Mutation review of a minibinder against a metalloregulation DNA-binding stress protein

The target was the metalloregulation DNA-binding stress protein from the Terrabacteria group.

Target sequence: MEKKLNVLLSDLIVFYHKLQNFHWYVSGLNFFQVHGQLEEMYNGILPQIDSIGELILMINGKPVSNMKQFLENAEIEESEGEFQNDVKKIFEVLKEDYKHLLNKAEEIKADADDKNDYLVSANMDELIGSYSKVIWMISQASK

Starting binder sequence: GDDDDEFDEEEQKEIAMGANFIMIFMMDDIEEVIEKDEEENGDGDGGMSEKAMRQIQEIMEDAESNMEEFLEELRKRKRERNRSGDRRRRRRRR

Modelled complex:
């Protein structure tokens, strides 16, 4: 579990910055609305980073804690610093990243349940709920 | 009634985020229609074509429907949480 939690932690670090990248580089007539929405999204990710780092410590693990190791462990791909005005493309990319985070949390939950690790399982339930809601909202809005 | 107004602070944040997504995609679709109408009908001073106006109305109606579905799903989830909470309280007291 410690290894998978460190992959998740690293993904959250990269994803937080990826949301900031889109927040800085979004352009076009929808700028202010998309800019603000992306900020709300990375502000939602920030406390999850802290929670997973502390969870690793609580299970007597060692959290990854530097940028080199975050990038080496992360499975979410960074975005380039390029101006983007294709709002639908931005949120489709982000929806796939939320699906990836959801899958990682579900995988860790399955491992925790097999070991009767109620602390890790409960923490994964909160993340699963959060990612599922965002995926659902983007999917509903893009109908 | 009065209980319909009792979305808590977390639920209010969810409503705001969902509404923002719906508005963002609606506005993007409307902008695309306006740009296409200007390209096909020129940038004259006559305003939008009837076709473009009908397309925008449809986009707005779709967004309204999406918002209603979103709100109804949140209400369902709230009712399910209240039902589970009531059962646990009754069992603890009895």
């Amino acid at each position: 579990m410690e290894k998978k939690l460190n992959v998740l932690l690293s993904d959250l670090i990269v994803f937080y910055h990826k949301l900031q990248n889109f927040h800085w580089y979004v352009s076009g007539l929808n700028f202010f609305q998309v800019h603000g929405q992306l900020e709300e999204m990375y502000n939602g990710i920030l406390p999850q980073i802290d929670s997973i780092g502390e969870l690793i410590l609580m299970i007597n693990g060692k959290p990854v804690s530097n940028m080199k190791q975050f990038l080496e462990n992360a499975e979410i791909e960074e975005s380039e610093g390029e101006f983007q005005n294709d709002v639908k493309k931005i949120f489709e990319v982000l929806k796939e990243d939320y699906k990836h985070l959801l899958n990682k949390a579900e995988e860790i939950k399955a491992d925790a349940d097999d070991k009767n690790d109620y602390l890790v399982s409960a923490n994964m339930d909160e993340l699963i709920g959060s990612y599922s809601k965002v995926i659902w909202m983007i999917s509903q809005a893009s109908k | 009634g009065d209980d319909d107004d009792e979305f808590d602070e977390e639920e209010q944040k969810e409503i705001a985020m969902g509404a923002n997504f719906i508005m963002i995609f609606m506005m993007d679709d409307i902008e695309e229609v306006i740009e296409k109408d200007e390209e096909e009908n020129g940038d004259g001073d006559g305003g939008m074509s009837e076709k473009a106006m009908r397309q925008i109305q449809e986009i707005m109606e779709d967004a309204e429907s999406n918002m209603e579905e979103f709100l109804e799903e949140l209400r369902k989830r709230k009712r399910e949480r209240n039902r589970s909470g009531d059962r646990r309280r009754r069992r603890r007291r009895r």

Every structure and binding effect described here was computed, and none was measured.

The first candidate was p.Glu14Lys + p.Arg77His. In the starting binder, Glu14 on helix 1 formed a salt bridge with target Lys133 and touched Met137, while Arg77 on helix 2 lay against target Trp136. Carrying these mutations, the binder was predicted to attach less firmly. Lys14 kept the packing but lost the salt bridge, His77 made no lasting contact, and binder Asn66 lost its hydrogen bond to the backbone of target Gln140. A positive charge beside Lys133 was a plausible cause, although neither mutation was tested alone. The starting design remained the current lead.

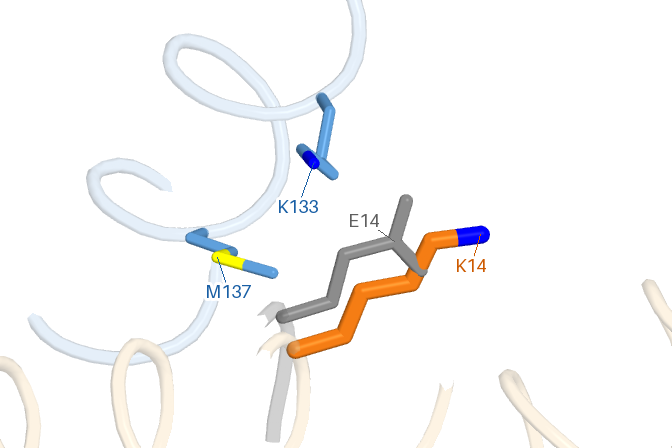
Close-up of p.Glu14Lys, with the old side chain in gray, the new one in orange and target Lys133 and Met137 in blue. These views use one predicted model apiece and draw its polar contacts as dashes; some don't hold up in repeat predictions, and the text doesn't count them.

Next, p.Phe25Tyr + p.Arg77Tyr changed the same arginine and a ring that rested on target Lys88, Phe91, Ile138, Ala141 and Ser142. Relative to the current lead, predicted binding was essentially unchanged. Tyr25 left target Ile138 but hydrogen-bonded to Glu92, perhaps an even trade. Tyr77 had no stable partner, suggesting that the arginine's packing was dispensable.

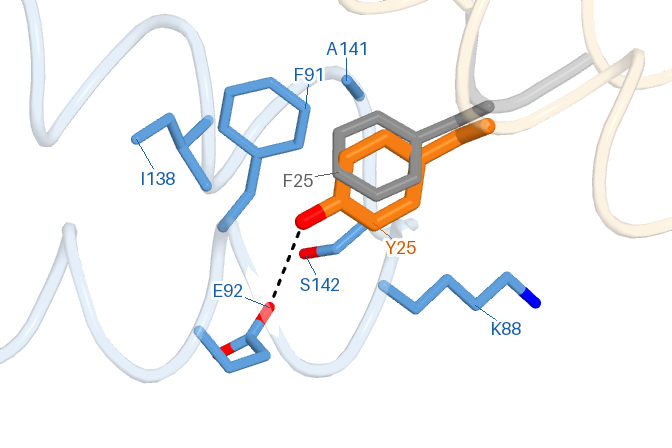
The p.Phe25Tyr site with target Lys88, Phe91, Glu92 and Ile138.

In p.Glu31Arg + p.Glu73Ala, the original glutamates had touched target Leu29 and Trp136, respectively. The computed verdict was an equivalent binder. Arg31 only grazed target Leu29 and Asn85, and Ala73 still reached Trp136, though binder Arg77 no longer did. Neither glutamate's charge appeared essential.

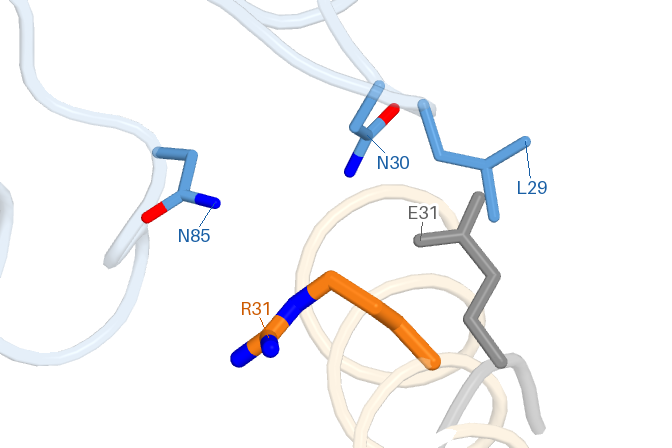
The p.Glu31Arg site with target Leu29, Asn30 and Asn85.

The candidate p.Phe25Leu + p.Arg77Lys revisited the ring between target Phe91 and Ala141 and the arginine on target Trp136. Modelled binding was lower. Leu25 retained only target Ala141 and Ser142, Lys77 scarcely reached Trp136, and binder Asp28 lost its salt bridge to target Lys88. The shorter, branched leucine probably failed to span the patch that the ring had covered.

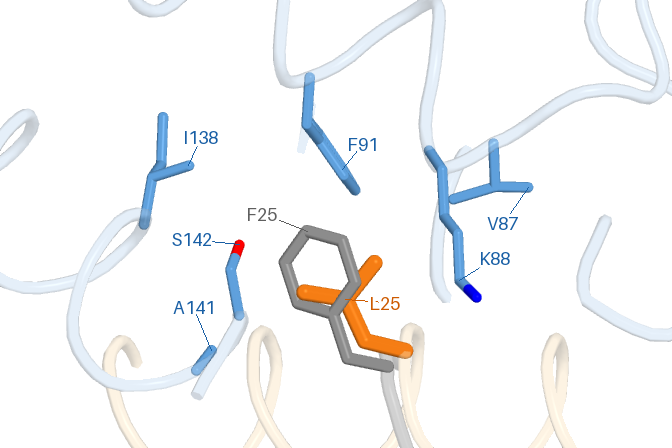
The p.Phe25Leu site with target Lys88, Phe91, Ile138, Ala141 and Ser142.

In p.Met17Phe + p.Arg77Glu, the methionine had touched only target Met137, and the arginine only Trp136. The pair was predicted to be favorable for binding and became the current lead. Phe17 packed against target Gln37, Glu40, Met41, Val134 and Met137, and its backbone hydrogen-bonded to Gln37. Glu77 formed a salt bridge with target Lys133. The ring seemed to fill a partly hydrophobic hollow while the acid supplied a complementary charge, but their contributions could not be separated.

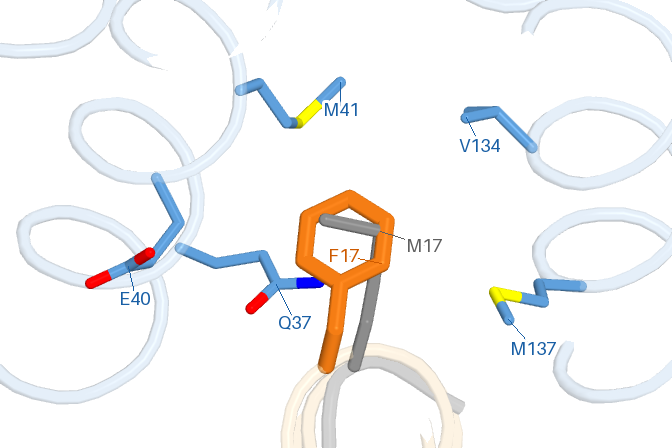
The p.Met17Phe site with target Gln37, Glu40, Met41, Val134 and Met137.

On that background, p.Met27Thr + p.Glu31Gln altered a methionine lying on target Asn30 and Gln33 and the glutamate beside target Leu29. The binder was expected to attach about as firmly as before. Thr27 kept only the Asn30 contact and Gln31 stayed on Leu29, suggesting that this end of helix 1 tolerated neutral polar side chains.

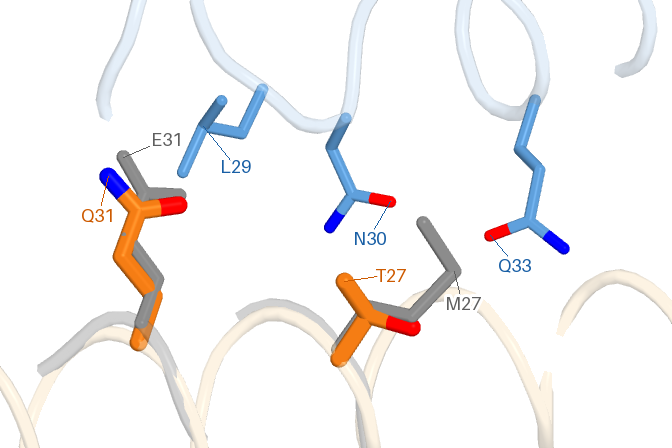
The p.Met27Thr + p.Glu31Gln sites with target Leu29, Asn30 and Gln33.

Then came p.Phe21Leu + p.Asp28Gly. Binder Phe21 had sat among target Gln37, Met41, Phe91, Met137 and Ile138, while Asp28 had touched target Val87 and paired with Lys88. Compared with the current lead, the candidate was impaired in predicted binding. Leu21 no longer reached Met41, and Gly28 gave up the salt bridge. A less completely filled pocket, the missing charge and glycine's tendency to loosen a helix could each have contributed.

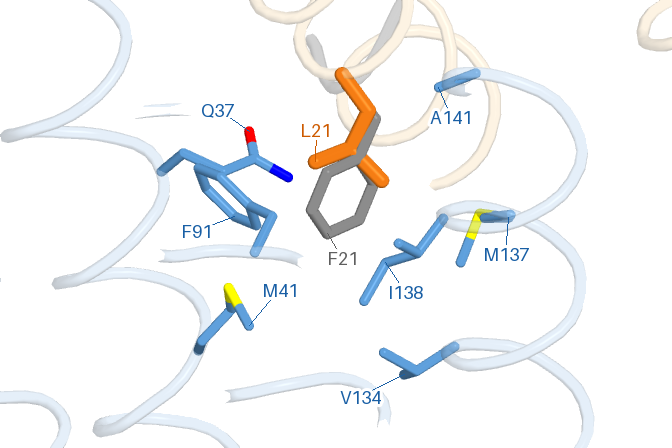
The p.Phe21Leu site with target Gln37, Met41, Phe91, Met137 and Ile138.

The pair p.Glu31Leu + p.Phe70Val replaced the glutamate on target Leu29 and a helix 2 ring on target Trp136 and Met137. The prediction was an equivalent binder. Leu31 stayed against Leu29, and Val70 kept Trp136 but not Met137. A large aromatic side chain therefore seemed unnecessary at binder position 70.

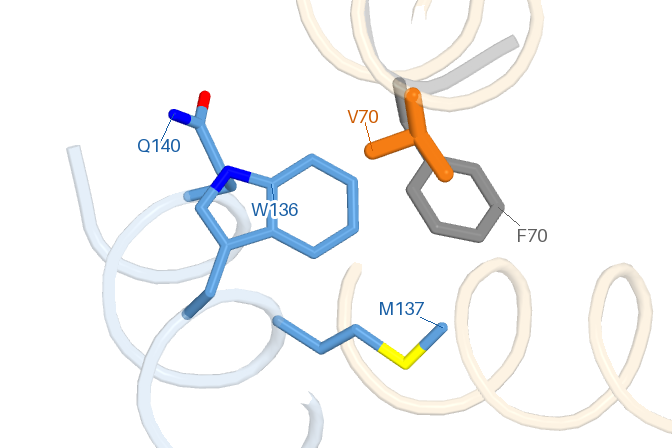
The p.Phe70Val site with target Trp136, Met137 and Gln140.

In p.Phe21Leu + p.Glu69Pro, the ring that reached target Met41 was replaced again, along with a glutamate paired with target Lys143. Computed binding was far lower. Leu21 again missed Met41, Pro69 made no lasting contact, and binder Phe17 lost its hydrogen bond to target Gln37 and its contact with Glu40. Because the earlier Leu21 candidate had suffered less, proline probably added to the damage by removing a salt bridge and distorting helix 2.

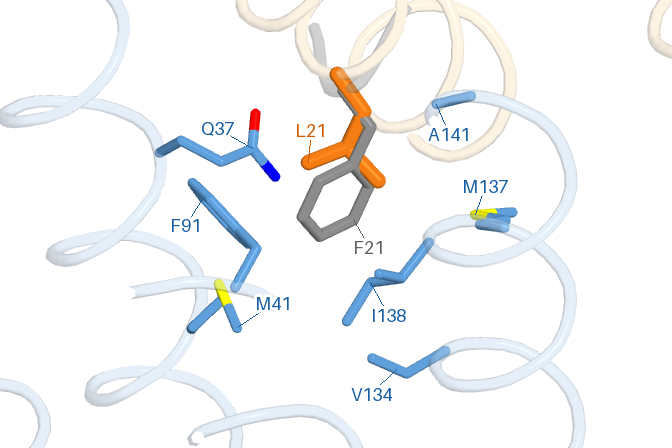
The p.Phe21Leu site with target Met41, Phe91, Val134, Met137 and Ile138.

The candidate p.Gly18Thr + p.Met27Glu changed a glycine that just brushed target Met137 and the methionine on target Asn30 and Gln33. It was predicted to be strongly unfavorable for binding. Thr18 gained no real packing, and Glu27 hydrogen-bonded to Gln33. Elsewhere, binder Asn20 lost its packing on target Gln37, and binder Ile24 lost target Phe91 and a backbone hydrogen bond to Asn30. Bulk at position 18 may have displaced the helix, although the mutated residues' own contacts did not explain so large a drop.

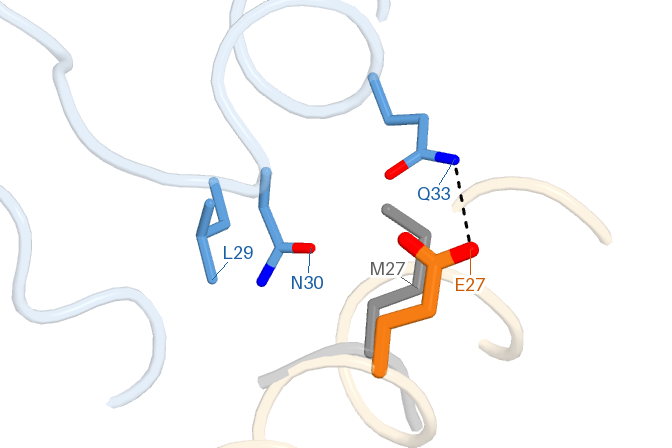
The p.Met27Glu site with target Leu29, Asn30 and Gln33.

With p.Gly18Val + p.Phe21Ser, the glycine near target Met137 changed together with the ring between target Met41, Phe91 and Ile138. The binder was expected to attach much less firmly. Val18 packed against Met137, but Ser21 exchanged all of the ring's packing for a hydrogen bond to target Gln37. A small polar residue probably left the hydrophobic pocket unfilled, and valine may also have crowded the helix.

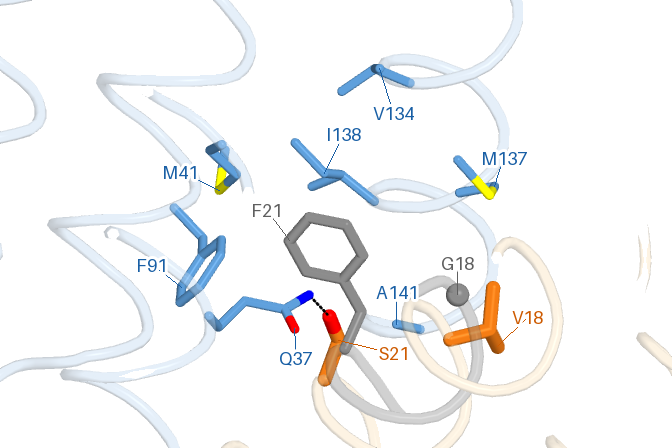
The p.Gly18Val + p.Phe21Ser sites with target Gln37, Met41, Phe91 and Met137.

Next was p.Phe25Met + p.Glu31Trp. In the current lead, Phe25 touched target Lys88, Phe91, Ala141 and Ser142, and Glu31 touched target Leu29. Predicted binding was about unchanged. Met25 held Phe91 and Ala141, and Trp31 lay on Leu29. Like tyrosine and unlike leucine, methionine still reached Phe91, which may explain why it was tolerated.

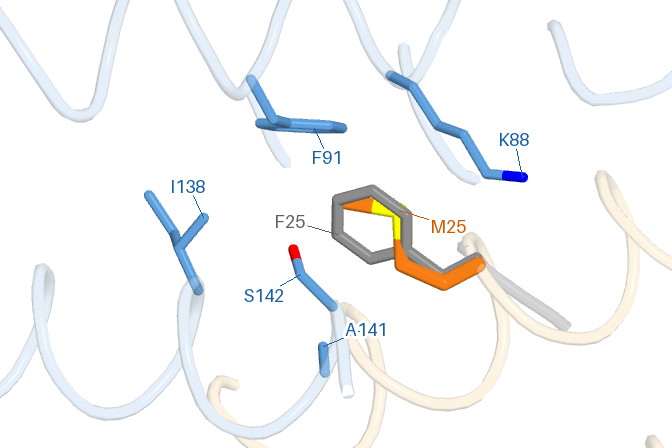
The p.Phe25Met site with target Lys88, Phe91, Ala141 and Ser142.

In p.Glu32Asp + p.Phe70Leu, the glutamate had made only marginal contact with target Lys88, and the ring had covered target Trp136 and Met137. The modelled verdict was an equivalent binder. Asp32 formed a salt bridge with Lys88, while Leu70 kept only Trp136. Either gain and loss cancelled, or another acid added little at a lysine already paired with binder Asp28.

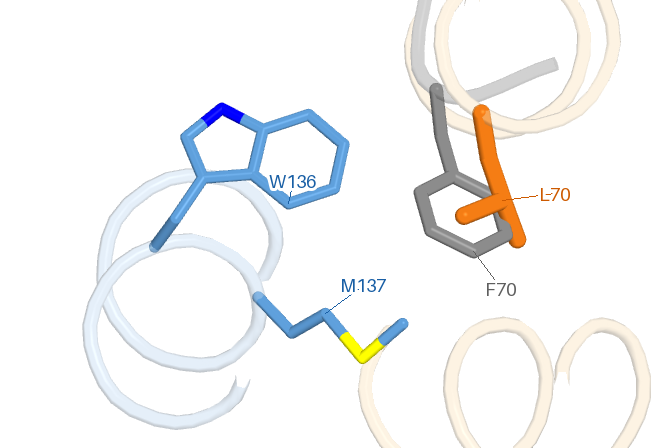
The p.Phe70Leu site with target Trp136 and Met137.

The pair p.Phe17Trp + p.Asp28Met enlarged the ring nestled against target Met41, Val134 and Met137 and replaced the acid paired with target Lys88. Predicted binding was far lower. Trp17 kept most of the ring's contacts but lost Met41, Met28 touched target Val87 and Lys88 without a salt bridge, and binder Ile24 left target Phe91. Tryptophan may have been too large to seat properly, though the lost charge pair could also have been responsible.

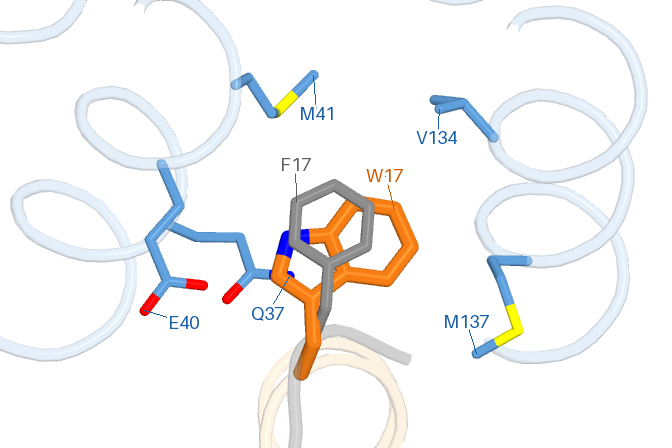
The p.Phe17Trp site with target Gln37, Glu40, Met41, Val134 and Met137.

The candidate p.Phe17Leu + p.Gly18Leu changed that same ring, which stretched from target Gln37 to Met137, and the neighboring glycine that skimmed Met137. It was computed to be highly unfavorable for binding. Both leucines packed only against Met137, and the backbone hydrogen bond to Gln37 disappeared. The likely explanation was an emptied hollow at binder position 17, compounded by crowding at position 18.

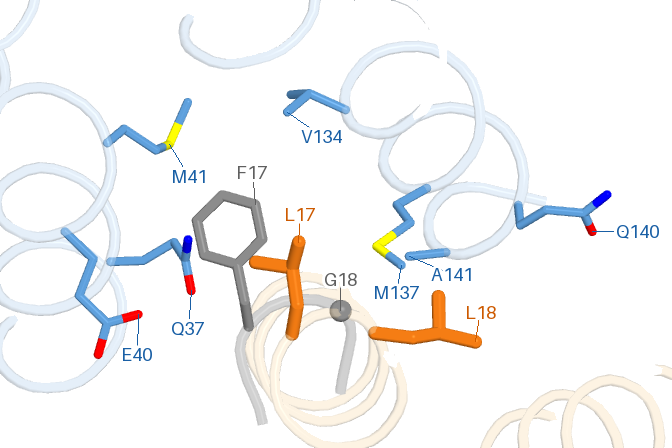
The p.Phe17Leu + p.Gly18Leu sites with target Gln37, Met41, Val134 and Met137.

In p.Asn20Gly + p.Phe70Met, the asparagine had packed against and hydrogen-bonded to target Gln37, and the ring had rested on target Trp136 and Met137. Carrying both mutations, the binder was predicted to attach more firmly, and it became the current lead. Gly20 hardly met Gln37, while Met70 kept Trp136 and also Met137, which valine and leucine had missed. The contacts did not explain the gain. Flexible methionine may have fitted more comfortably, or removing the asparagine may have given Gln37 room.

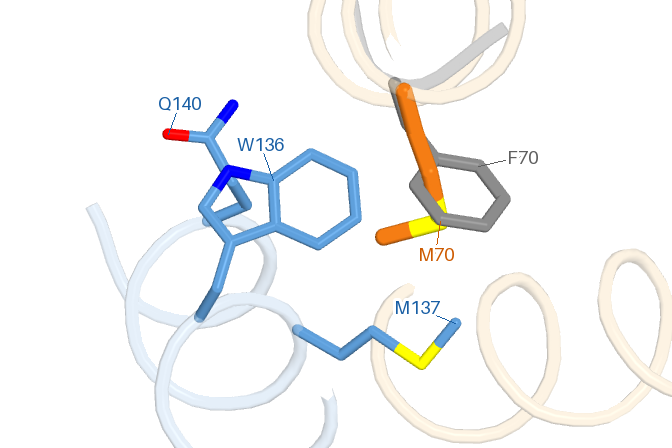
The p.Phe70Met site with target Trp136, Met137 and Gln140.

From there, p.Phe21Gly + p.Glu31Gly removed the ring among target Gln37, Met41, Phe91, Met137 and Ile138, and the side chain on target Leu29. Relative to the current lead, predicted binding was severely impaired. Gly21 only grazed target Gln37 and Ala141, Gly31 had no stable contact, and binder Phe17 and Phe25 lost target Glu40 and Ile138, respectively. Since position 31 had tolerated varied replacements, the vacated pocket was the likelier cause, though the added glycines could also have weakened the helix.

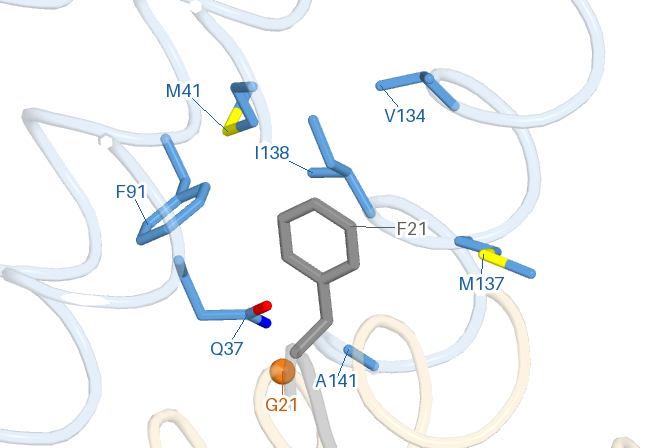
The p.Phe21Gly site with target Gln37, Met41, Phe91, Met137 and Ile138.

The best design overall carried p.Met17Phe + p.Asn20Gly + p.Phe70Met + p.Arg77Glu. It was predicted to bind better than the starting design, and its interface was modelled with confidence.

Final binder sequence: GDDDDEFDEEEQKEIAFGAGFIMIFMMDDIEEVIEKDEEENGDGDGGMSEKAMRQIQEIMEDAESNMEEMLEELRKEKRERNRSGDRRRRRRRR

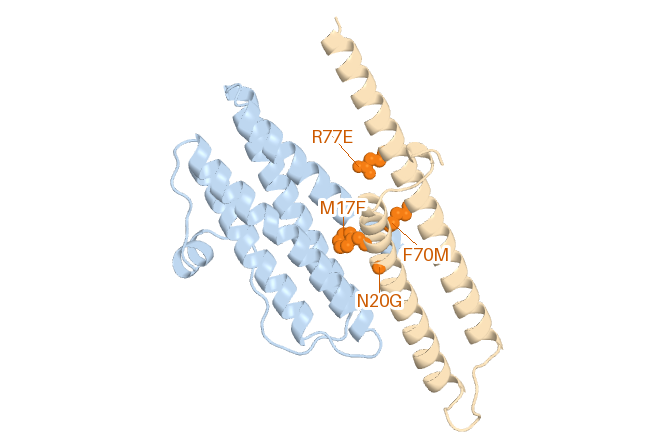
The whole final complex, with the target in pale blue, the binder in pale orange and the side chains that differ from the start as orange spheres.

The predictions favored a binder whose helix 1 laid Phe17, Phe21, Ile24 and Phe25 across the hydrophobic target surface around Met41, Phe91, Met137 and Ile138. Phenylalanine was the best residue tried at binder positions 17 and 21, while position 25 accepted tyrosine or methionine, both long enough to reach target Phe91. Glycine was preferred at binder position 18, as every candidate that enlarged it fared far worse. Around this core, the models favored acids facing the target's lysines: binder Glu14 and Glu77 at Lys133, Asp28 at Lys88, and Glu69 at Lys143. Binder position 70 accepted several hydrophobic side chains against target Trp136, with methionine doing best in the company of Gly20, and position 31 was permissive.

The predictions argued against shrinking binder Phe21, placing leucine or tryptophan at position 17 or leucine at 25, adding bulk at 18, removing the paired acids, and putting proline in helix 2. All mutations were tried in pairs, so each of these single-position preferences remained an inference.